The binder covers a patch of Actinomycetes glutaredoxin made of a strand, nearby loops and parts of helices, where aromatic side chains lie among charged and polar ones. It is a 78-residue minibinder that meets this surface with helices 3 and 4. All structures and binding outcomes here are computed, and none has been tested by experiment.

Target sequence: MEPRVTFYSRQGCHLCDEARLVLEKVVGDDYTEVDIDADEELRERFTNEVPVTYVDGKQHDFWRVSEERLRAALARSPE

Starting binder: SSALERRLARLVLRLLKGLSPEEAARIFLQEVIKHGLSKNQIFSILREVYKQSDDPDKFQDMAIEARSLWRKWKKANQ

A model of the two together, with the target as the first chain:
Amino acid sequence: MEPRVTFYSRQGCHLCDEARLVLEKVVGDDYTEVDIDADEELRERFTNEVPVTYVDGKQHDFWRVSEERLRAALARSPE
Amino acid sequence: SSALERRLARLVLRLLKGLSPEEAARIFLQEVIKHGLSKNQIFSILREVYKQSDDPDKFQDMAIEARSLWRKWKKANQ
């Protein structure tokens, strides 16, 4: 079963490191991490916004992960 | 950041204290269009608002709405 959470990040990103710690607290390793620098379209789309979190294919928060907000998003049924 | 960017960041902070995230996003988009702001300038303003915001959840809701409105506006005007 594919993870519900996708986490867009880049190397050397302090905000990404901080957000990842919170993300892992909530979902463990049950998420997909995507390095935006591996794909030019992703880099162009997300360079100002990383880290960006998606839940069930829908945009969630950017620049940070809030434990409460992420748990609330995951409590909703996937569509 | 420029004086314009700092002024607009203060405006957005004021809007978030008094308006819904959706209303604040609409007014912010009006300023973006009025001043012809680049993507980099928009995110410079948003970073300044984020640093000073006392309600990061409301900021997130506003910023997500603004991004959605910006995409729709760009597609309609390209």
């Amino acid at each position: 079963m594919e993870p519900r959470v996708t986490f867009y990040s880049r190397q050397g990103c302090h905000l990404c490191d901080e957000a990842r710690l919170v993300l892992e607290k909530v979902v463990g390793d049950d998420y997909t991490e995507v390095d935006i620098d591996a794909d030019e379209e992703l880099r162009e789309r997300f360079t100002n916004e990383v880290p960006v979190t998606y839940v069930d294919g829908k945009q969630h928060d950017f620049w940070r992960v809030s434990e409460e907000r992420l748990r609330a998003a995951l409590a909703r049924s996937p569509e | 950041s420029s004086a314009l960017e700092r002024r607009l960041a203060r405006l957005v902070l004021r809007l978030l204290k008094g308006l819904s995230p959706e209303e604040a996003a609409r007014i912010f988009l009006q300023e973006v269009i009025k001043h012809g702001l680049s993507k980099n300038q928009i995110f410079s303003i948003l970073r300044e608002v984020y640093k000073q915001s006392d309600d990061p959840d409301k900021f997130q809701d506003m910023a997500i709405e603004a991004r959605s409105l910006w995409r729709k506006w760009k597609k309609a005007n390209q």

Each candidate is made from, and compared with, the template, meaning the best design so far. Substitutions are always in the binder.

## Candidate 1

Q: How do K39->R and F43->N in helix 3 fare with D61->E in helix 4?

A: The candidate scores far below the template. Binder K39 originally hydrogen-bonds to the target's E44 backbone, F43 rests against target N48, E49 and W63, and binder D61 pairs with target R69. The variant has no reliable placement, so the lost aromatic packing is only a possible cause.

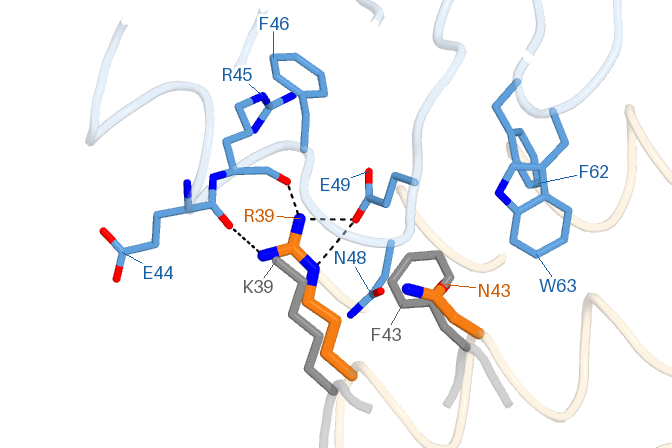
F43->N and K39->R near target E44, N48, E49 and W63, with old side chains gray, new ones orange and target residues blue. Each close-up shows one of several predicted models, with close polar atoms joined by dashes; only those that persist from model to model count as bonds in the text.

## Candidate 2

Q: What follows from D57->S, I64->Y and R67->I in helix 4?

A: Predicted binding is much worse. The substitutions remove the charges that pair D57 with target R64 and R69, and R67 with target E49, and enlarge a side chain that only grazes the target's strand. The new arrangement is uncertain, and the effects cannot be separated.

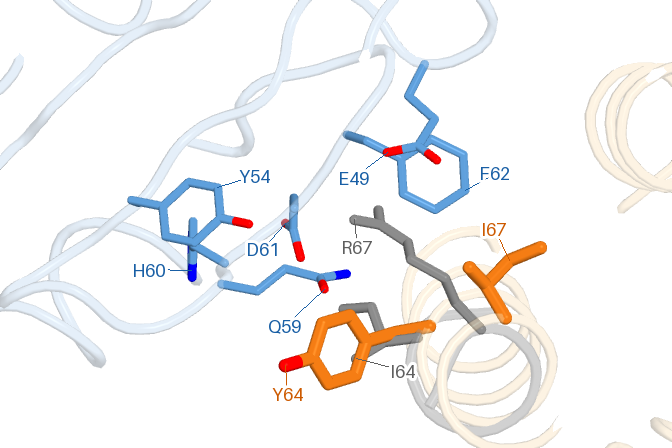
I64->Y and R67->I, overlaid on the earlier pose, near target E49, Q59 and F62.

## Candidate 3

Q: What does L46->A in helix 3 do alone?

A: It makes a far poorer predicted binder, with no dependable pose. Leucine lies against target W63, and alanine is probably too short to support that ring.

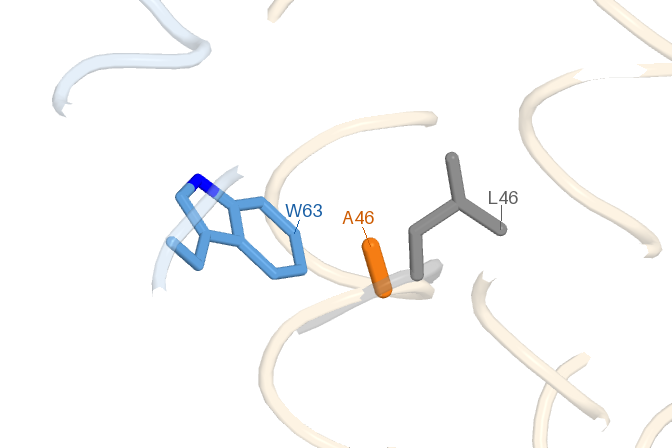
L46->A, overlaid on the earlier pose, beside target W63.

## Candidate 4

Q: How do R47->W in helix 3 and D57->T in helix 4 compare?

A: The pair is inferior by the score. In the template, R47 leans on target W63 and D57 forms salt bridges with target R64 and R69. Added bulk or lost charge could matter, but the variant cannot be placed reliably.

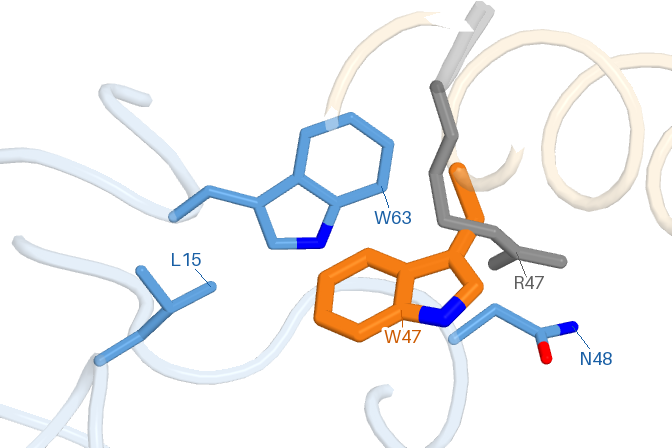
R47->W near target L15, N48 and W63.

## Candidate 5

Q: What comes of P56->S, early in helix 4?

A: The candidate is predicted to bind far better and becomes the template. Proline presses against target R64, whereas serine only brushes it, and binder R67 loses its hydrogen bond to target Q59. These contacts do not explain the gain, though replacing rigid proline may let the helix settle differently.

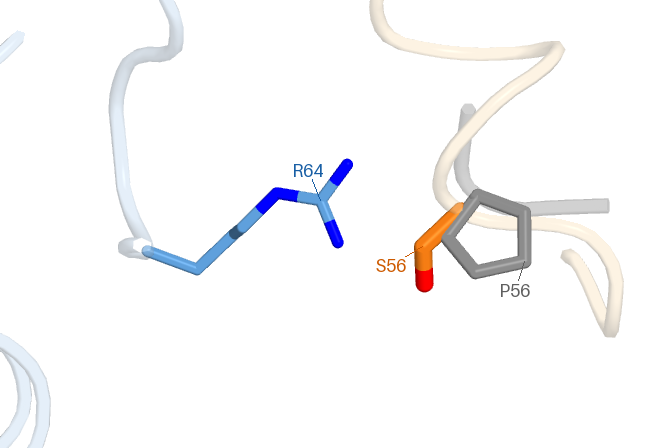
P56->S beside target R64.

## Candidate 6

Q: What happens with K39->T in helix 3 and D61->L in helix 4?

A: The modelled interaction gets much weaker, and the pose is unresolved. Threonine may not reach the target's R45 backbone as lysine does in this template, and uncharged leucine cannot keep the salt bridge to target R69.

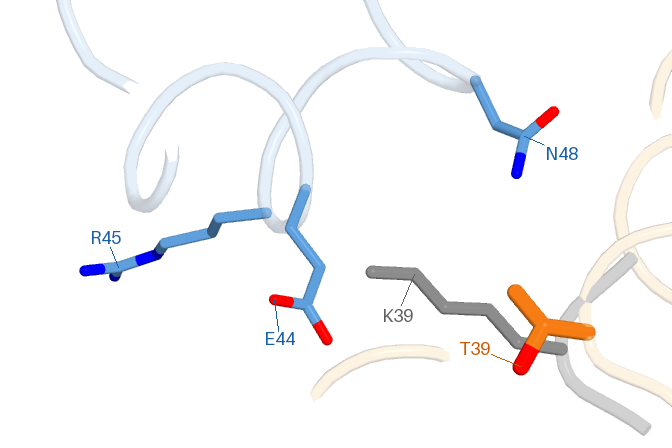
K39->T near target E44, R45 and N48.

## Candidate 7

Q: How does the design respond to S53->V in a loop and W70->Y in helix 4?

A: It scores above the template, and both substitutions are carried forward. Neither position holds a lasting target contact, before or after. Binder S56 and R67 gain hydrogen bonds to target R64 and Q59 respectively, while binder N40 loses its bond to target N48, suggesting an indirect effect.

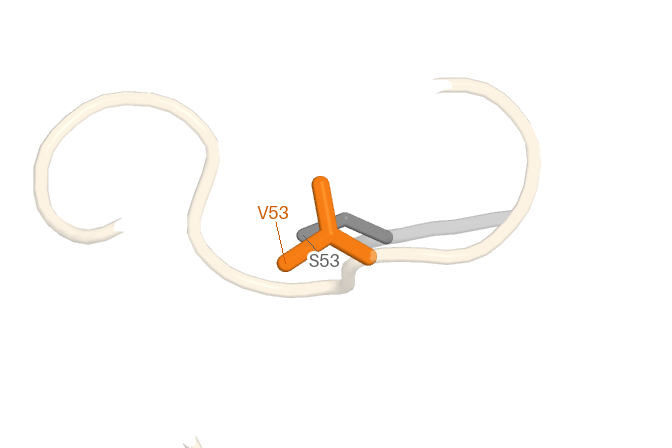
S53->V, with no target residue close enough to draw.

## Candidate 8

Q: What does reversing a helix 3 charge with K39->E do?

A: Predicted binding is essentially unchanged, and the template stays. Lysine hydrogen-bonds to the backbone of target E44 and R45, while glutamate merely skims target N48. Those bonds seem dispensable, or are offset by new packing of binder Q60 on target R64 and binder I64 on target F62.

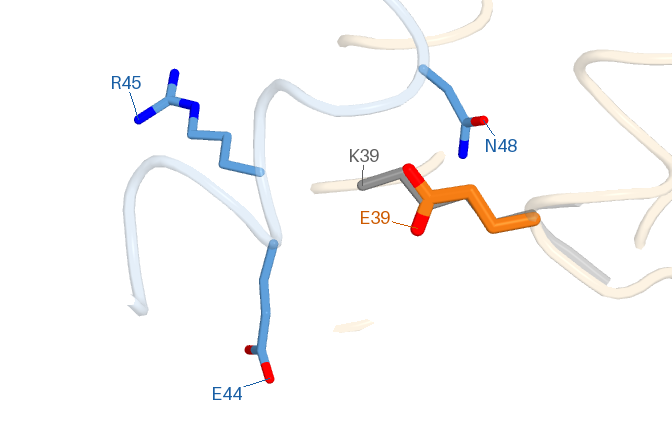
K39->E near target E44, R45 and N48.

## Candidate 9

Q: How does Y50->D in helix 3 fare with Q60->F and R67->K in helix 4?

A: The combination is predicted to bind worse. Binder D50 still touches target W63 and adds a salt bridge to target R64, and K67 pairs with target E49. However, F60 lies across target F62, W63 and R64 without glutamine's hydrogen bond to the F62 backbone. That loss, or the missing tyrosine ring, may outweigh the new charge pairs.

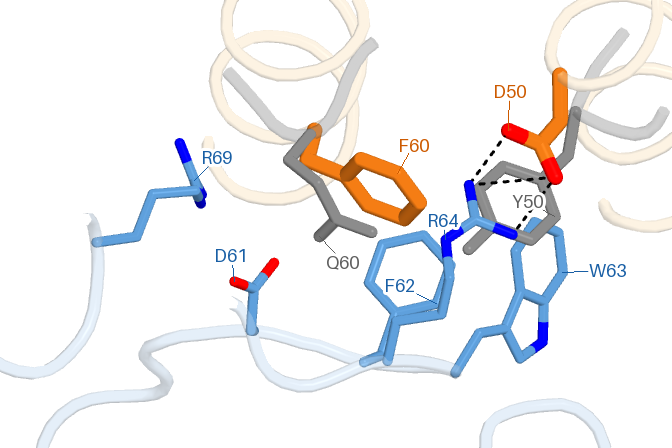
Q60->F and Y50->D near target F62, W63 and R64.

## Candidate 10

Q: What results from L46->M and R47->G in helix 3 with A63->V in helix 4?

A: The result is far inferior by the score and has no trustworthy pose. In the template, L46 and R47 both touch target W63, and binder A63 fits against target F62. Glycine removes a packing side chain and tends to loosen helices, while valine may crowd the site.

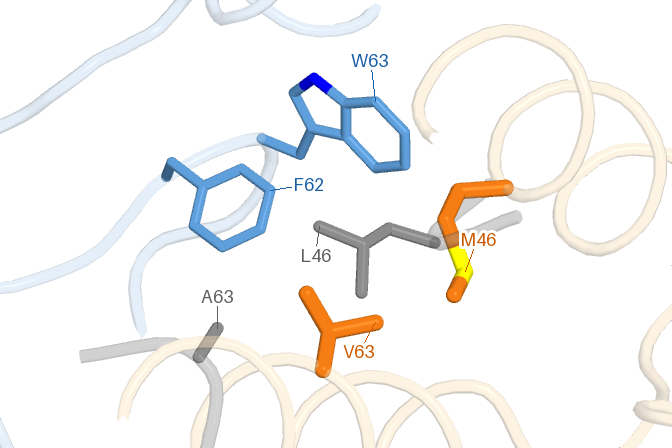
L46->M and A63->V near target F62 and W63.

## Candidate 11

Q: What is the effect of N40->E in helix 3 and K72->E in helix 4?

A: The candidate scores about level with the template and is not kept. Binder position 40 gives up a faint touch on target N48, and position 72 has no stable contact either way, so little seems to be at stake.

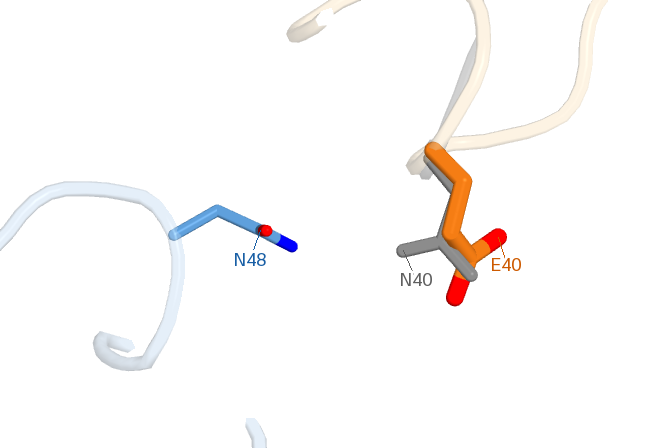
N40->E beside target N48.

## Candidate 12

Q: How do R14->N in helix 1, K39->E in helix 3 and R67->M in helix 4 fare?

A: The trio is superior by the score and forms the new template. Position 14 stays clear of the target, E39 again gives up lysine's backbone bonds, and M67 loses arginine's contacts with target Q59. Methionine also removes a positive charge near target R45, which may relieve repulsion. Binder N40 and Q60 gain hydrogen bonds to target N48 and D61 respectively. K39->E alone is neutral, but neither other substitution is isolated.

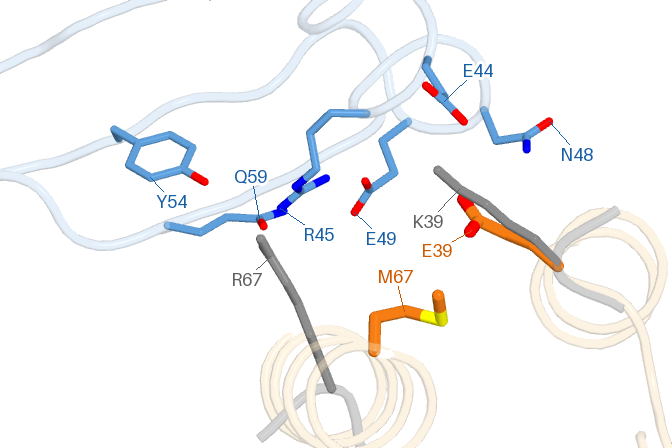
R67->M and K39->E near target R45, N48, E49 and Q59.

## Candidate 13

Q: What do Q60->L and R71->E in helix 4 bring?

A: They yield a much poorer predicted binder. Glutamine hydrogen-bonds to target D61 and the F62 backbone, whereas leucine just rests on target W63 and R64. Binder R71 lies along target R45 and pairs with target E49, and glutamate does neither. Both losses plausibly contribute.

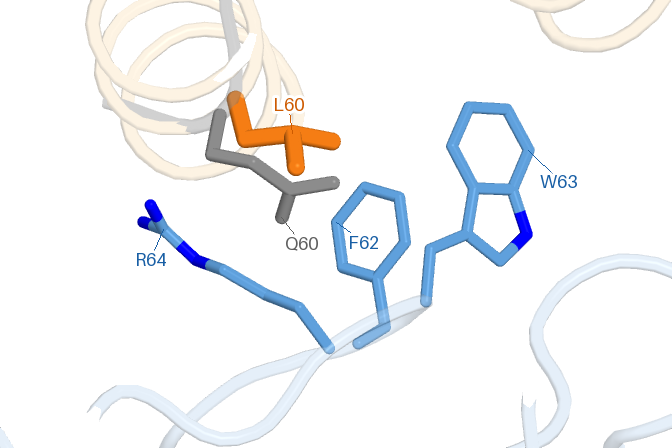
Q60->L near target F62, W63 and R64, with the old binder overlaid on the new pose.

## Candidate 14

Q: Where do Y50->K in helix 3 and D57->E in helix 4 leave the design?

A: It scores far below the template. Lysine still touches target W63, and glutamate pairs with target R69 as well as R64. Yet binder S56 loses its bond to target R64, and binder F59 and Q60 lose some packing on the strand, suggesting a disturbed fit.

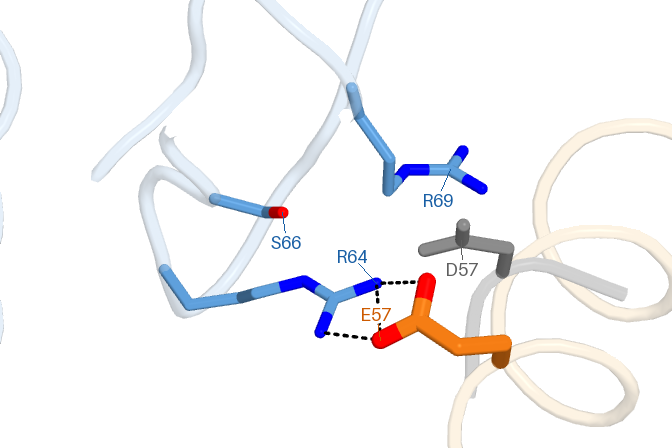
D57->E near target R64, S66 and R69.

## Candidate 15

Q: What happens with I64->L and R71->L in helix 4?

A: The modelled interaction becomes far weaker. Binder L64 keeps isoleucine's packing on target Q59 and F62, but L71 loses arginine's contacts with target R45 and E49, making it the likelier cause. Binder Q60 also loses its bond to target D61.

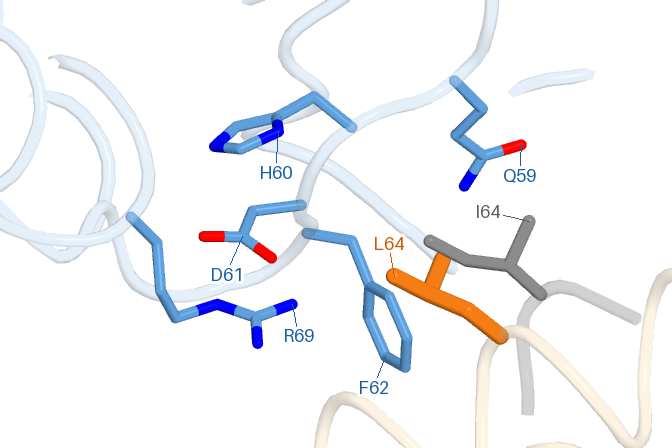
I64->L near target Q59 and F62.

## Candidate 16

Q: What does D61->R in helix 4 do alone?

A: This candidate is predicted to bind much worse. Aspartate forms a salt bridge with target R69, while arginine finds no partner, and binder Q60 loses hold of target D61. An acid apparently suits this spot because it faces a positive charge.

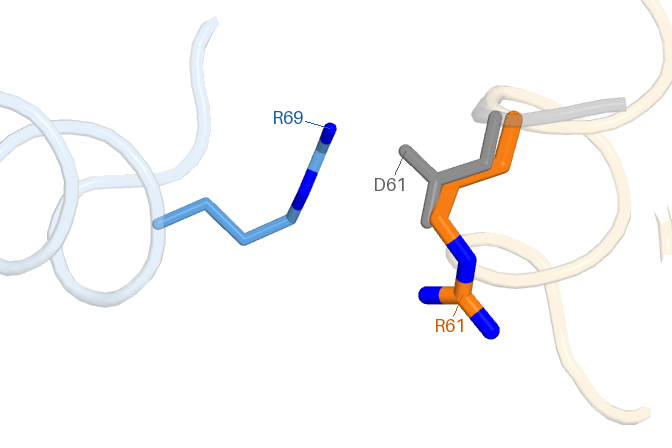
D61->R beside target R69.

## Candidate 17

Q: How do Q60->L, D61->E and A63->K in helix 4 fare together?

A: They are far inferior by the score. Binder K63 keeps alanine's packing on target F62, bonds to its backbone and pairs with target D61. That apparently cannot compensate as L60 loses glutamine's hydrogen bonds, E61 fails to pair with target R69, and binder S56 and D57 lose their bonds to target R64.

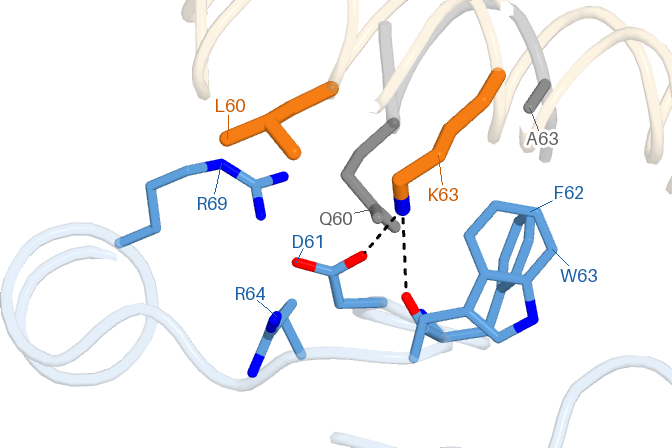
Q60->L and A63->K near target D61, F62, R64 and R69.

## Candidate 18

Q: What comes of R71->W in helix 4?

A: Modelled binding weakens sharply. Tryptophan still lies against target R45 but cannot form arginine's salt bridge to target E49, and binder N40 and Q60 lose bonds to target N48 and D61. The bridge seems worth having despite the like charge of R45 nearby.

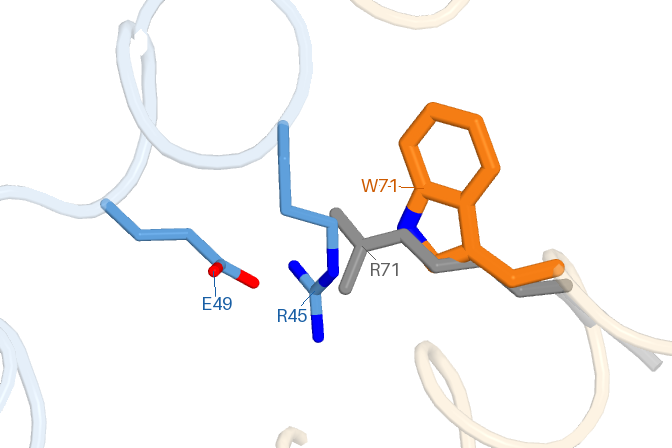
R71->W near target R45 and E49.

## Candidate 19

Q: What follows from R47->Y in helix 3 and Q60->E in helix 4?

A: The pair scores far below the template. Tyrosine keeps contact with target W63 but drops arginine's bond to the target's N48 backbone. Glutamate retains the bond to the target's F62 backbone and pairs with R64, yet puts a negative charge beside target D61, where glutamine hydrogen-bonds. Either change could be responsible.

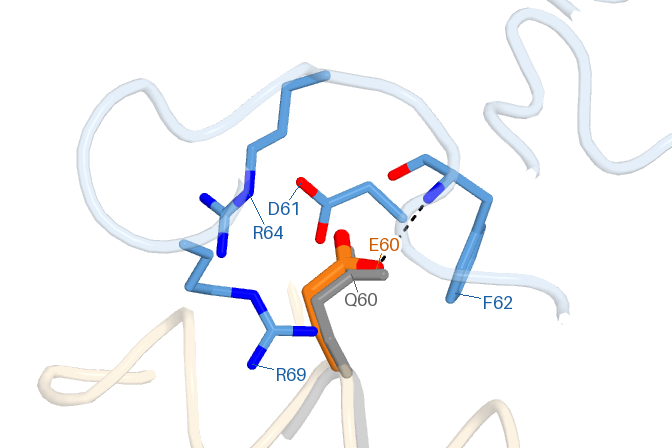
Q60->E near target D61, F62 and R64.

## What the target wants

Candidate 12 is the best design and is predicted to bind far better than the start. It carries R14->N, K39->E, S53->V, P56->S, R67->M and W70->Y.

Final binder: SSALERRLARLVLNLLKGLSPEEAARIFLQEVIKHGLSENQIFSILREVYKQVDDSDKFQDMAIEAMSLYRKWKKANQ

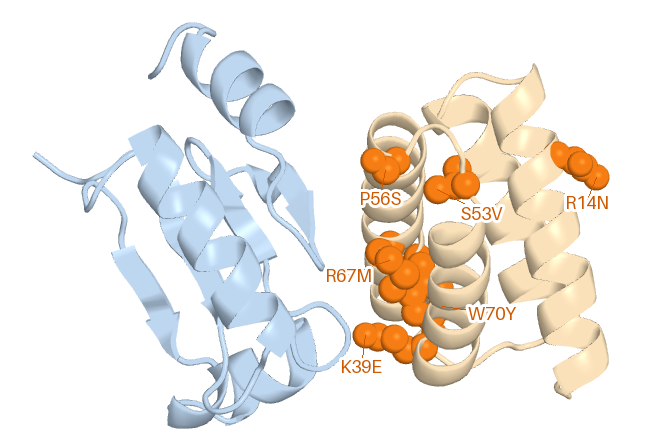
The final complex, with the target pale blue, the binder pale orange and side chains that differ from the start as orange spheres.

The predictions favor a binder that covers target W63 with large side chains, here F43, R47, Y50 and F59, and meets target F62 with nonpolar F59, A63 and I64. Single substitutions favor leucine over alanine at binder position 46 and serine over proline at 56.

Around that core, they favor matched polar partners: binder S56 and D57 for target R64, binder D61 for target R69, and binder R71 for target E49. A neutral amide at binder position 60 appears to suit target D61 and the F62 backbone, although Q60 is never changed alone. Binder positions 39, 40 and 72 tolerate glutamate, and 67 need not be charged.

The models argue against trimming the packing around target W63, removing the charges at binder positions 61 and 71, or trading established hydrogen bonds and packing for extra salt bridges.